Substitutions in an antibody Fv modelled against MopA

The surface of the molybdenum-pterin-binding protein MopA covered by this antibody Fv was mostly helical. One long helix displayed alanines and leucines among glutamates and arginines, with a second helix alongside it and short strands at one end. All structures and binding outcomes described here are computed predictions, with no affinity measurements behind them.

MopA sequence: MTRTRHERPTFQLRLVADRDVVLGPGKIDLLAAIAREGSITAASRALNMSYKKAWQLIETMNRHFPSEVIATSTGGSTRGGAELTSLGEELLARYRAIERRLDPEACDDARALLALMAGEA

Starting Fv: VH: QVQLVQSGAEVKKPGASVKVSCKASGYTFTDYFINWMRQAPGQGLEWMGWIFVDDELTTYADKFQGRVTFTLDTSISTAYMELSRLRSDDTAVYYCARPLEPYAPGTGFAIWGQGTLVTVSS VL: DVVMTQSPLSLPVTLGQPASISCRSSQSLLGYLGKTFLHWYLQKPGQSPQLLIYEASNRASGVPDRFSGSGSGTDFTLKISRVEAEDVGVYYCMQSERSPRTFGQGTKLEIK

This is the structural model for those sequences.
């Protein structure tokens, strides 16, 4: 896995339960890539992530919700056969909505916190 | 009042492209998915895919993958569907539709555009 | 893909009489929080579809109470208690639990 570098201060949203990170930027990016690419193989490649790691992230989400966040199919489909379930679609949309509300452009407290940092205060 | 208003009918030749517009009014455009359907003459409804307006994420039905593109112009609350390499069996009425609930696209399509007839003929 | 099968495909009805339309899915449409991702639409002649029933049994805003939906799992029914002339058109069921969203073939309701 490659190390993520943050060139500017940024906020990251995480939903945590039972010592798991249930939802976070990596998991949401994976859901978005699956919706876009139509397969876990293509999505993991797009994110420069191993197939095994992609499945670990999916399984973590599945443990914490009442049903599966993705649906897969087997067989000869050229797309590899993965899609978001209705639950997965709503999780992605709701998470993005929360992220938007925490964005410094939309949140005075987030902007004020960033302004307190060294070299910007 | 919540509305989706689509562009007018189009006549195209095989091999061309068509771009259908869908202008939203009366609600917060960025909170909802936009779905696209089509209906060939005398036939049933067929789902083509959706776009989430907030982040422009798209999903296309496999049948249309590689030929269809959904885009947006949020400054005028408008969604677009472009279908390329048209053939005669693409002749249909094309619809945009919005789900009942924001952020929850599985709640049924509560608002439909009036439809756009696209005719593909030599 | 989830296959949606409607019956009958043609439904001639005497004005004022009840009507019933069946929809069967190839897999369960029961989703999270007990929601059932099955919806019914009416397409009147020359019009776009309009939502009648969402999540199997909820009437959409402005839909008369003579329309009702029922069913669970894979078997669903739309009922009209007394058919009126304005009910003429094609009725579609649709599932939204899976991508692609899929529609039934349609049931054309006509007054005989």
């Amino acid at each position: 896995m490659t190390r993520t570098r943050h060139e500017r201060p940024t906020f990251q949203l995480r939903l945590v339960a039972d010592r798991d990170v249930v939802l976070g930027p990596g998991k949401i990016d994976l859901l978005a890539a699956i919706a876009r690419e139509g397969s876990i193989t293509a999505a993991s490649r797009a994110l420069n992530m191993s197939y095994k790691k992609a499945w670990q992230l999916i399984e973590t989400m599945n443990r914490h919700f009442p049903s599966e966040v993705i649906a897969t199919s087997t067989g000869g489909s050229t797309r590899g056969g993965a899609e978001l379930t209705s639950l997965g679609e709503e999780l992605l949309a709701r998470y993005r909505a929360i992220e938007r509300r925490l964005d410094p452009e939309a949140c005075d407290d987030a902007r004020a916190l960033l302004a307190l940092m060294a070299g910007e205060a | 009042q919540v509305q989706l208003v689509q562009s007018g009918a189009e006549v195209k030749k095989p091999g061309a492209s068509v771009k259908v517009s869908c202008k939203a009014s009366g609600y917060t455009f960025t909170d909802y998915f936009i779905n696209w359907m089509r209906q060939a003459p005398g036939q049933g409804l067929e789902w083509m895919g959706w776009i989430f307006v907030d982040d422009e994420l798209t999903t296309y039905a496999d049948k249309f993958q590689g030929r269809v593109t959904f885009t947006l112009d949020t400054s005028i609350s408008t969604a677009y569907m472009e279908l390329s390499r048209l053939r005669s069996d693409d002749t249909a009425v094309y619809y945009c539709a919005r789900p009942l609930e924001p952020y929850a696209p599985g709640t049924g399509f509560a608002i439909w555009g009036q439809g756009t007839l696209v005719t593909v003929s030599s | 893909d989830v296959v949606m099968t409607q019956s009958p495909l043609s439904l001639p009805v005497t004005l004022g009489q009840p009507a019933s339309i069946s929809c069967r899915s190839s897999q369960s449409l029961l989703g999270y929080l007990g929601k059932t991702f099955l919806h019914w639409y009416l397409q009147k002649p020359g019009q776009s579809p309009q939502l009648l029933i969402y999540e199997a049994s909820n009437r959409a805003s402005g839909v008369p109470d003579r329309f009702s939906g029922s069913g669970s799992g894979t078997d669903f029914t739309l009922k009209i208690s007394r058919v009126e002339a304005e009910d003429v058109g094609v009725y579609y069921c649709m599932q939204s639990e899976r991508s692609p969203r899929t529609f039934g073939q349609g049931t054309k309701l006509e007054i005989k």

Antibody residues carry the label HC (heavy chain) or LC (light chain), and unlabelled residues belong to MopA. Numbering is sequential along each chain. Each variant was compared with the parent sequence, meaning the best design up to that point.

In the starting model, the heavy chain covered the long helix from E89 to R100, with HC F33, HC F52 and HC Y103 gathered around the small side chain of A93. CDR-H2 also reached A32, A35 and R36 on the second helix. The light chain sat over S86, L87 and E90 near the beginning of the long helix and extended to the strand residues A71 and E83.

The first variant, LC S99N in CDR-L3, left predicted affinity essentially unchanged. Serine had rested against E83 and shared a backbone hydrogen bond with it. Asparagine kept that bond, gave up the packing and added a hydrogen bond to E89, while nearby LC E97 lost its main-chain bond to S86. These gains and losses may have cancelled, and serine was retained.

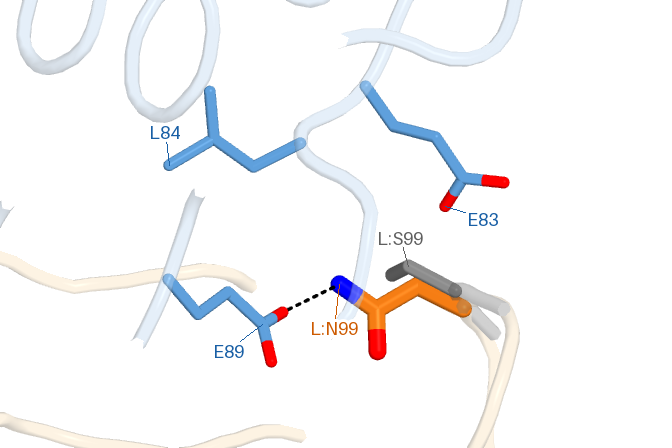
LC S99N is shown near MopA E83, L84 and E89, with the old side chain gray, the new one orange and the target residues blue. Each close-up shows one of several predicted models, with close polar atoms joined by dashes; some don't hold up in repeat predictions, and the text doesn't count them.

LC Y32H, in CDR-L1, was predicted to be harmless but brought no advantage. Like tyrosine, histidine lay against S86 and L87 and hydrogen-bonded to E90. Both side chains offer a flat ring with a hydrogen-bond donor, which probably let one stand in for the other. The parent sequence kept tyrosine.

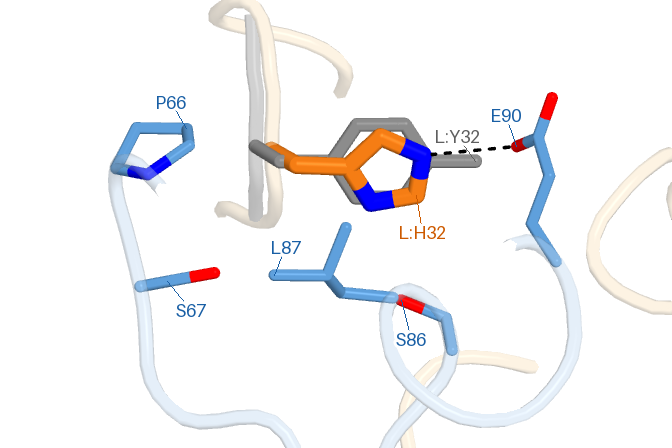
LC Y32H is shown with MopA P66, S67, S86, L87 and E90.

The CDR-H2 pair HC D54P/E56G gave a predicted gain. HC D54 had engaged R100 through packing, a salt bridge and a backbone hydrogen bond, of which proline preserved only the packing. HC position 56 had no consistent contact with MopA before or after, but HC F52 now leaned on R96.

The contacts alone did not readily explain this result. Proline restricts a backbone and glycine frees it, so together they may have favored a loop shape that fitted the helix better. Neither was tested alone, so neither could be given the credit. Both entered the parent sequence.

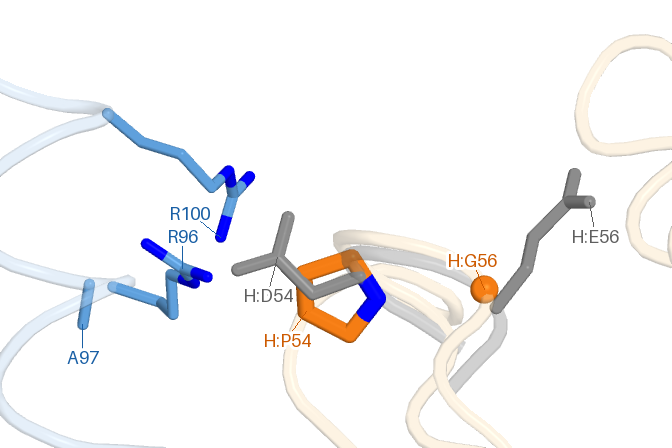
HC D54P/E56G is shown beside MopA R96, A97 and R100.

HC L57F was inferior by the score. Leucine had spanned the two helices, touching A32 and L92. Phenylalanine reached A35 and R36 as well, but elsewhere HC W50 lost its hydrogen bond to E89, HC F52 came off R96, and HC P54 came off R100. The larger, stiffer ring seemed to win local contact by displacing its neighbors, a reason to look beyond the substituted residue when judging a model. Leucine stayed.

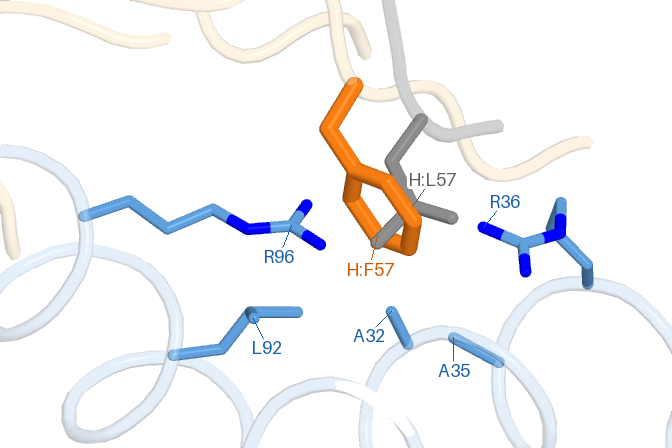
HC L57F is shown among MopA A32, A35, R36, L92 and R96.

Combining HC Y103F/LC E97R produced a large predicted loss. In CDR-H3, phenylalanine kept the tyrosine's contacts with A93, R94 and A97 and added R100. LC E97 had held S86 by a main-chain pairing and further hydrogen bonding, whereas arginine retained only a backbone hydrogen bond, and its neighbor LC R98 left A71.

A looser hold on S86 was one plausible cause, as was adding positive charge to a loop that already carried arginines. The missing tyrosine hydroxyl could also have mattered, and the variant did not separate these effects. Neither substitution was kept.

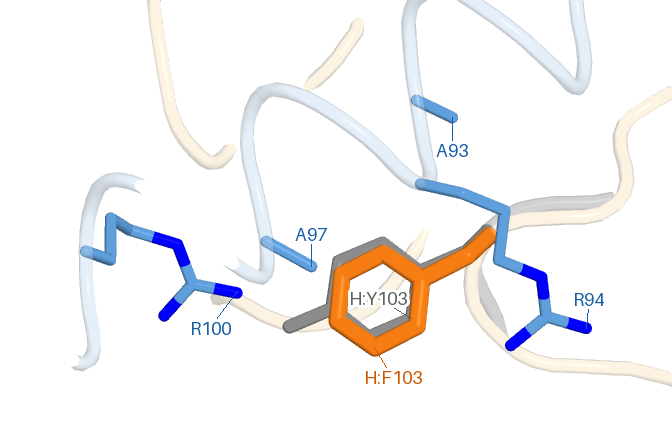
HC Y103F is shown with MopA A93, R94, A97 and R100.

LC Y32I was expected to reduce affinity sharply. Isoleucine still touched L87 and picked up P66, but it lost the packing against S86 and could not hydrogen-bond to E90. Farther away, HC T59 lost its bond to the A35 backbone, and LC S99 no longer rested on E83. Set beside the tolerated histidine, this suggested that the site needed a polar ring able to reach E90 and that hydrophobic bulk was not enough. The substitution was dropped.

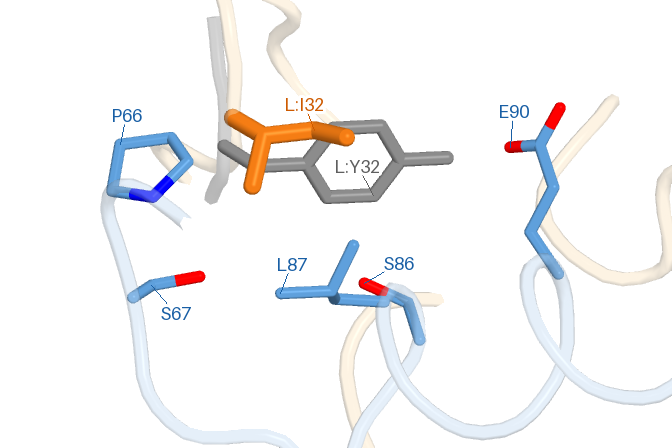
LC Y32I is shown with MopA P66, S67, S86, L87 and E90.

LC Y32E/S99K was predicted to be very harmful, and the Fv settled on MopA in a different orientation. LC E32 gave up the tyrosine's contacts with L87 and E90, lying instead against A71 and T85 and bonding to the S86 backbone. LC K99 left E83 for P66, with which it packed and paired backbones, and it also bonded to the backbones of N62 and F65.

Repulsion between the new glutamate and E90 could have encouraged the shift, although the lysine may have contributed too. The new hydrogen bonds belonged to a much less favorable complex, and the parent sequence stood.

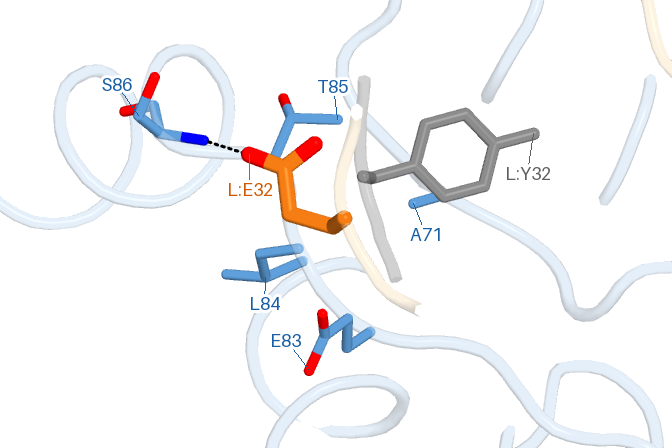
LC Y32E is shown near MopA A71, E83, L84, T85 and S86, with the old binder laid onto the new pose.

With LC R98Y, predicted binding stayed about level. Arginine had lain against A71, and tyrosine covered both A71 and E83. Either a long side chain or a ring apparently served on this strand surface, and the added contact brought no clear benefit. Arginine was retained.

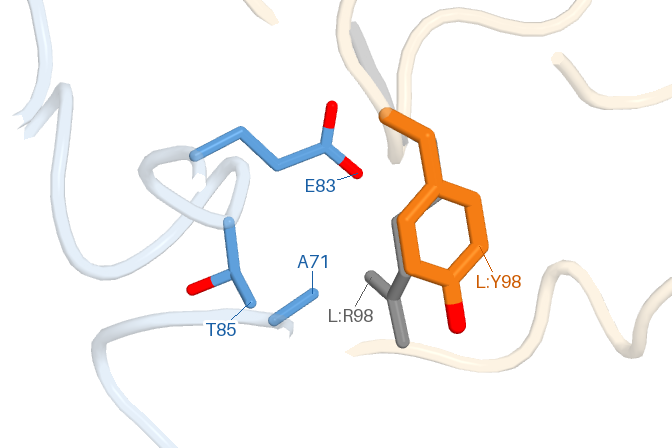
LC R98Y is shown beside MopA A71, E83 and T85.

A predicted loss followed from HC F33I in CDR-H1. Phenylalanine had reached A93, whereas isoleucine made no lasting contact with MopA, and the hydrogen bond from HC W50 to E89 disappeared as well. Because alanine projects so little from a helix, a partner must come close to cover it. The ring probably supplied that reach and may also have supported the tryptophan. The variant was set aside.

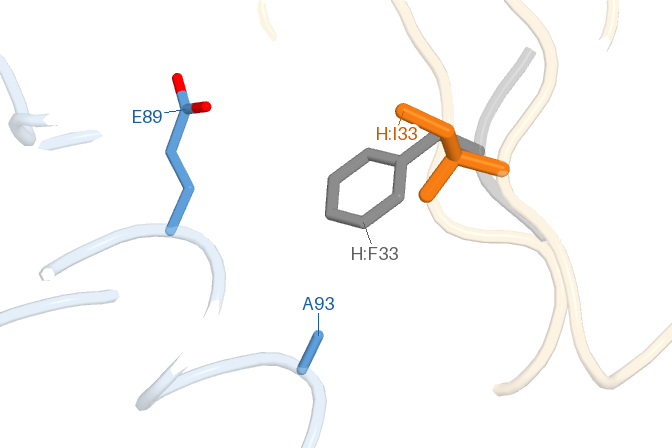
HC F33I is shown with MopA E89 and A93.

HC P54L was superior by the score. Proline had touched only R100, while leucine spread across R96, A97 and R100, about a turn of the helix. Arginine is charged at its tip but has a hydrocarbon stem, and such stems beside an alanine can form a nonpolar patch. Fuller coverage of that patch was the likely source of the gain. Leucine was carried forward alongside HC G56.

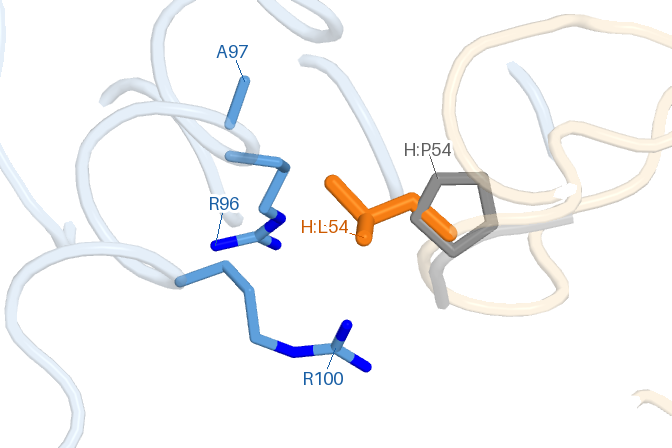
HC P54L is shown beside MopA R96, A97 and R100.

The charge reversal LC R98E was predicted to be neutral. In the model of the updated parent sequence, arginine touched A71 and E83 and formed a salt bridge with the latter, while glutamate kept only A71. Elsewhere, HC L57 gained A35, LC Y32 gained P66, and LC S99 exchanged its backbone bond with E83 for a hydrogen bond to E89. HC F52 lost R96, and LC E97 lost a hydrogen bond to S86.

With arginine, tyrosine and glutamate all faring alike, LC position 98 appeared permissive, and its salt bridge seemed to contribute little overall. The substitution was not adopted.

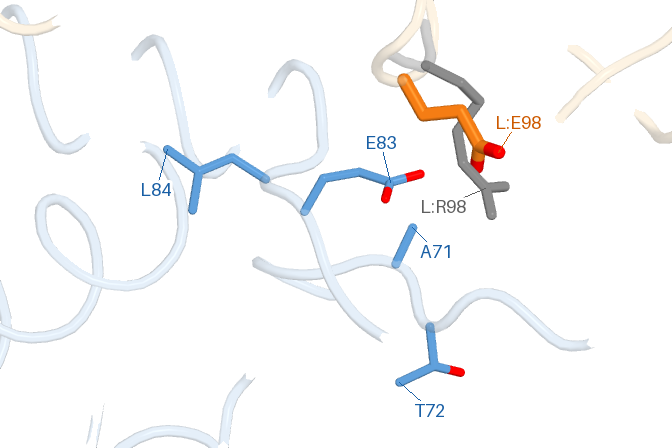
LC R98E is shown with MopA A71, T72, E83 and L84.

LC P100R was expected to enhance affinity. Proline had only grazed E83, but arginine lay along it, formed a salt bridge and added a backbone hydrogen bond. LC S99 shifted its packing from E83 to L84 and paired with the L84 main chain, while HC F52 gained contact with L92.

Replacing proline restores a backbone NH and loosens the local geometry, so the benefit may have come from a closer fit of CDR-L3 to the strand as well as from complementary charge. This variant became the parent sequence.

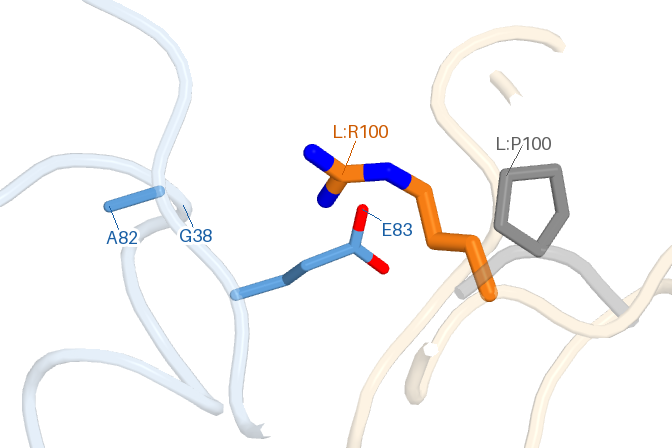
LC P100R is shown near MopA G38, A82 and E83.

HC T59W was predicted to be harmful. Threonine had hydrogen-bonded to the backbone of A35, and tryptophan replaced that bond with packing against A35 and E83. LC S99 gained a hydrogen bond to the L84 backbone but stopped packing there, and LC R100 lost its packing against E83. The indole probably crowded the region used by CDR-L3, besides removing a well-placed polar contact. Threonine was kept.

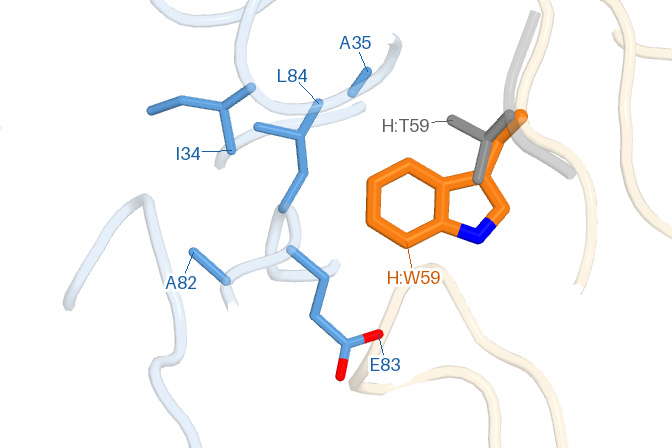
HC T59W is shown among MopA I34, A35, A82, E83 and L84.

LC E97Y made no appreciable difference to the score. Tyrosine lost the glutamate's side-chain hydrogen bond to S86 but preserved the main-chain pairing and rested on T85. New contacts also appeared between HC A104 and E90, LC Y32 and P66, and LC R98 and the T72 backbone. A negative charge was therefore apparently dispensable here. The main-chain pairing might have helped, though its loss had been tolerated in LC S99N. Glutamate remained in the parent sequence.

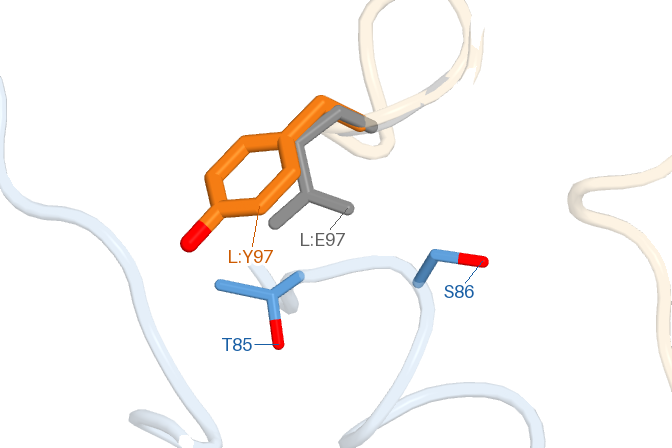
LC E97Y is shown beside MopA T85 and S86.

In CDR-H3, HC P105G brought neither a predicted gain nor a loss. Proline had sat against E89, which glycine only brushed. HC L57 gained A35, while HC F52 drew away from L92 and R96. The thinner packing did not account for the level outcome, but it suggested that the proline ring was not a major anchor. Glycine was not carried forward.

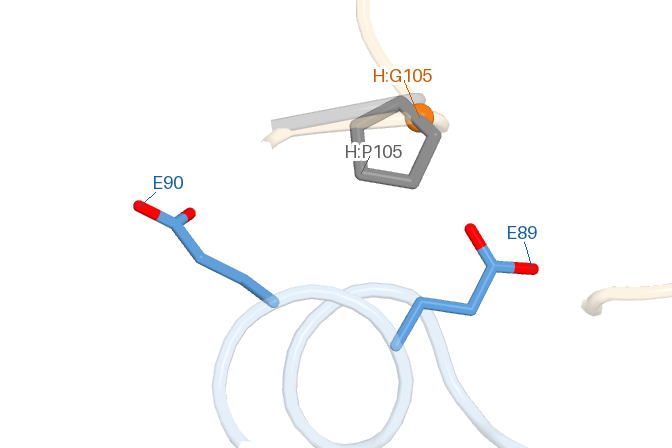
HC P105G is shown with MopA E89 and E90.

The best design overall differed from the start by HC D54L/E56G and LC P100R. It was far superior to the starting Fv by the score, and its interface was predicted with confidence.

Final Fv: VH: QVQLVQSGAEVKKPGASVKVSCKASGYTFTDYFINWMRQAPGQGLEWMGWIFVLDGLTTYADKFQGRVTFTLDTSISTAYMELSRLRSDDTAVYYCARPLEPYAPGTGFAIWGQGTLVTVSS VL: DVVMTQSPLSLPVTLGQPASISCRSSQSLLGYLGKTFLHWYLQKPGQSPQLLIYEASNRASGVPDRFSGSGSGTDFTLKISRVEAEDVGVYYCMQSERSRRTFGQGTKLEIK

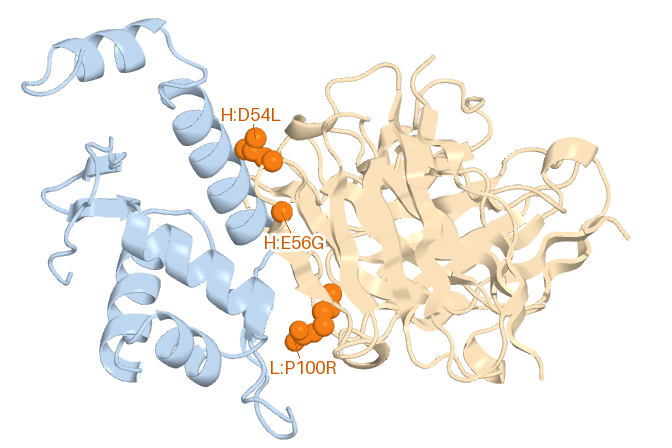
The final complex is shown with MopA pale blue, the Fv pale orange and the side chains that differ from the start as orange spheres.

Taken together, the predictions favored nonpolar coverage of MopA's long helix, bordered by polar contacts. Aromatic rings at HC 33, HC 52 and HC 103 surrounded A93, with the most direct evidence for phenylalanine at HC 33. Leucine at HC 54, in a loop with glycine at HC 56, covered R96, A97 and R100, and leucine at HC 57 fitted between the helices. HC W50 and LC R101 engaged E89 and HC D55 paired with R96, although these positions were never varied.

Around that core, the models preferred a hydrogen-bonding ring, tyrosine or histidine, at LC 32 facing E90, arginine at LC 100 facing E83, and the small, polar threonine at HC 59 against the A35 backbone. LC 98 accepted varied chemistry, and tyrosine at LC 97, asparagine at LC 99 and glycine at HC 105 were tolerated. The predictions argued against replacing the rings at HC 33 or LC 32 with isoleucine, against the combinations HC Y103F/LC E97R and LC Y32E/S99K, and against bulky aromatics at HC 57 or HC 59, where added local contact came at the expense of the surrounding interface.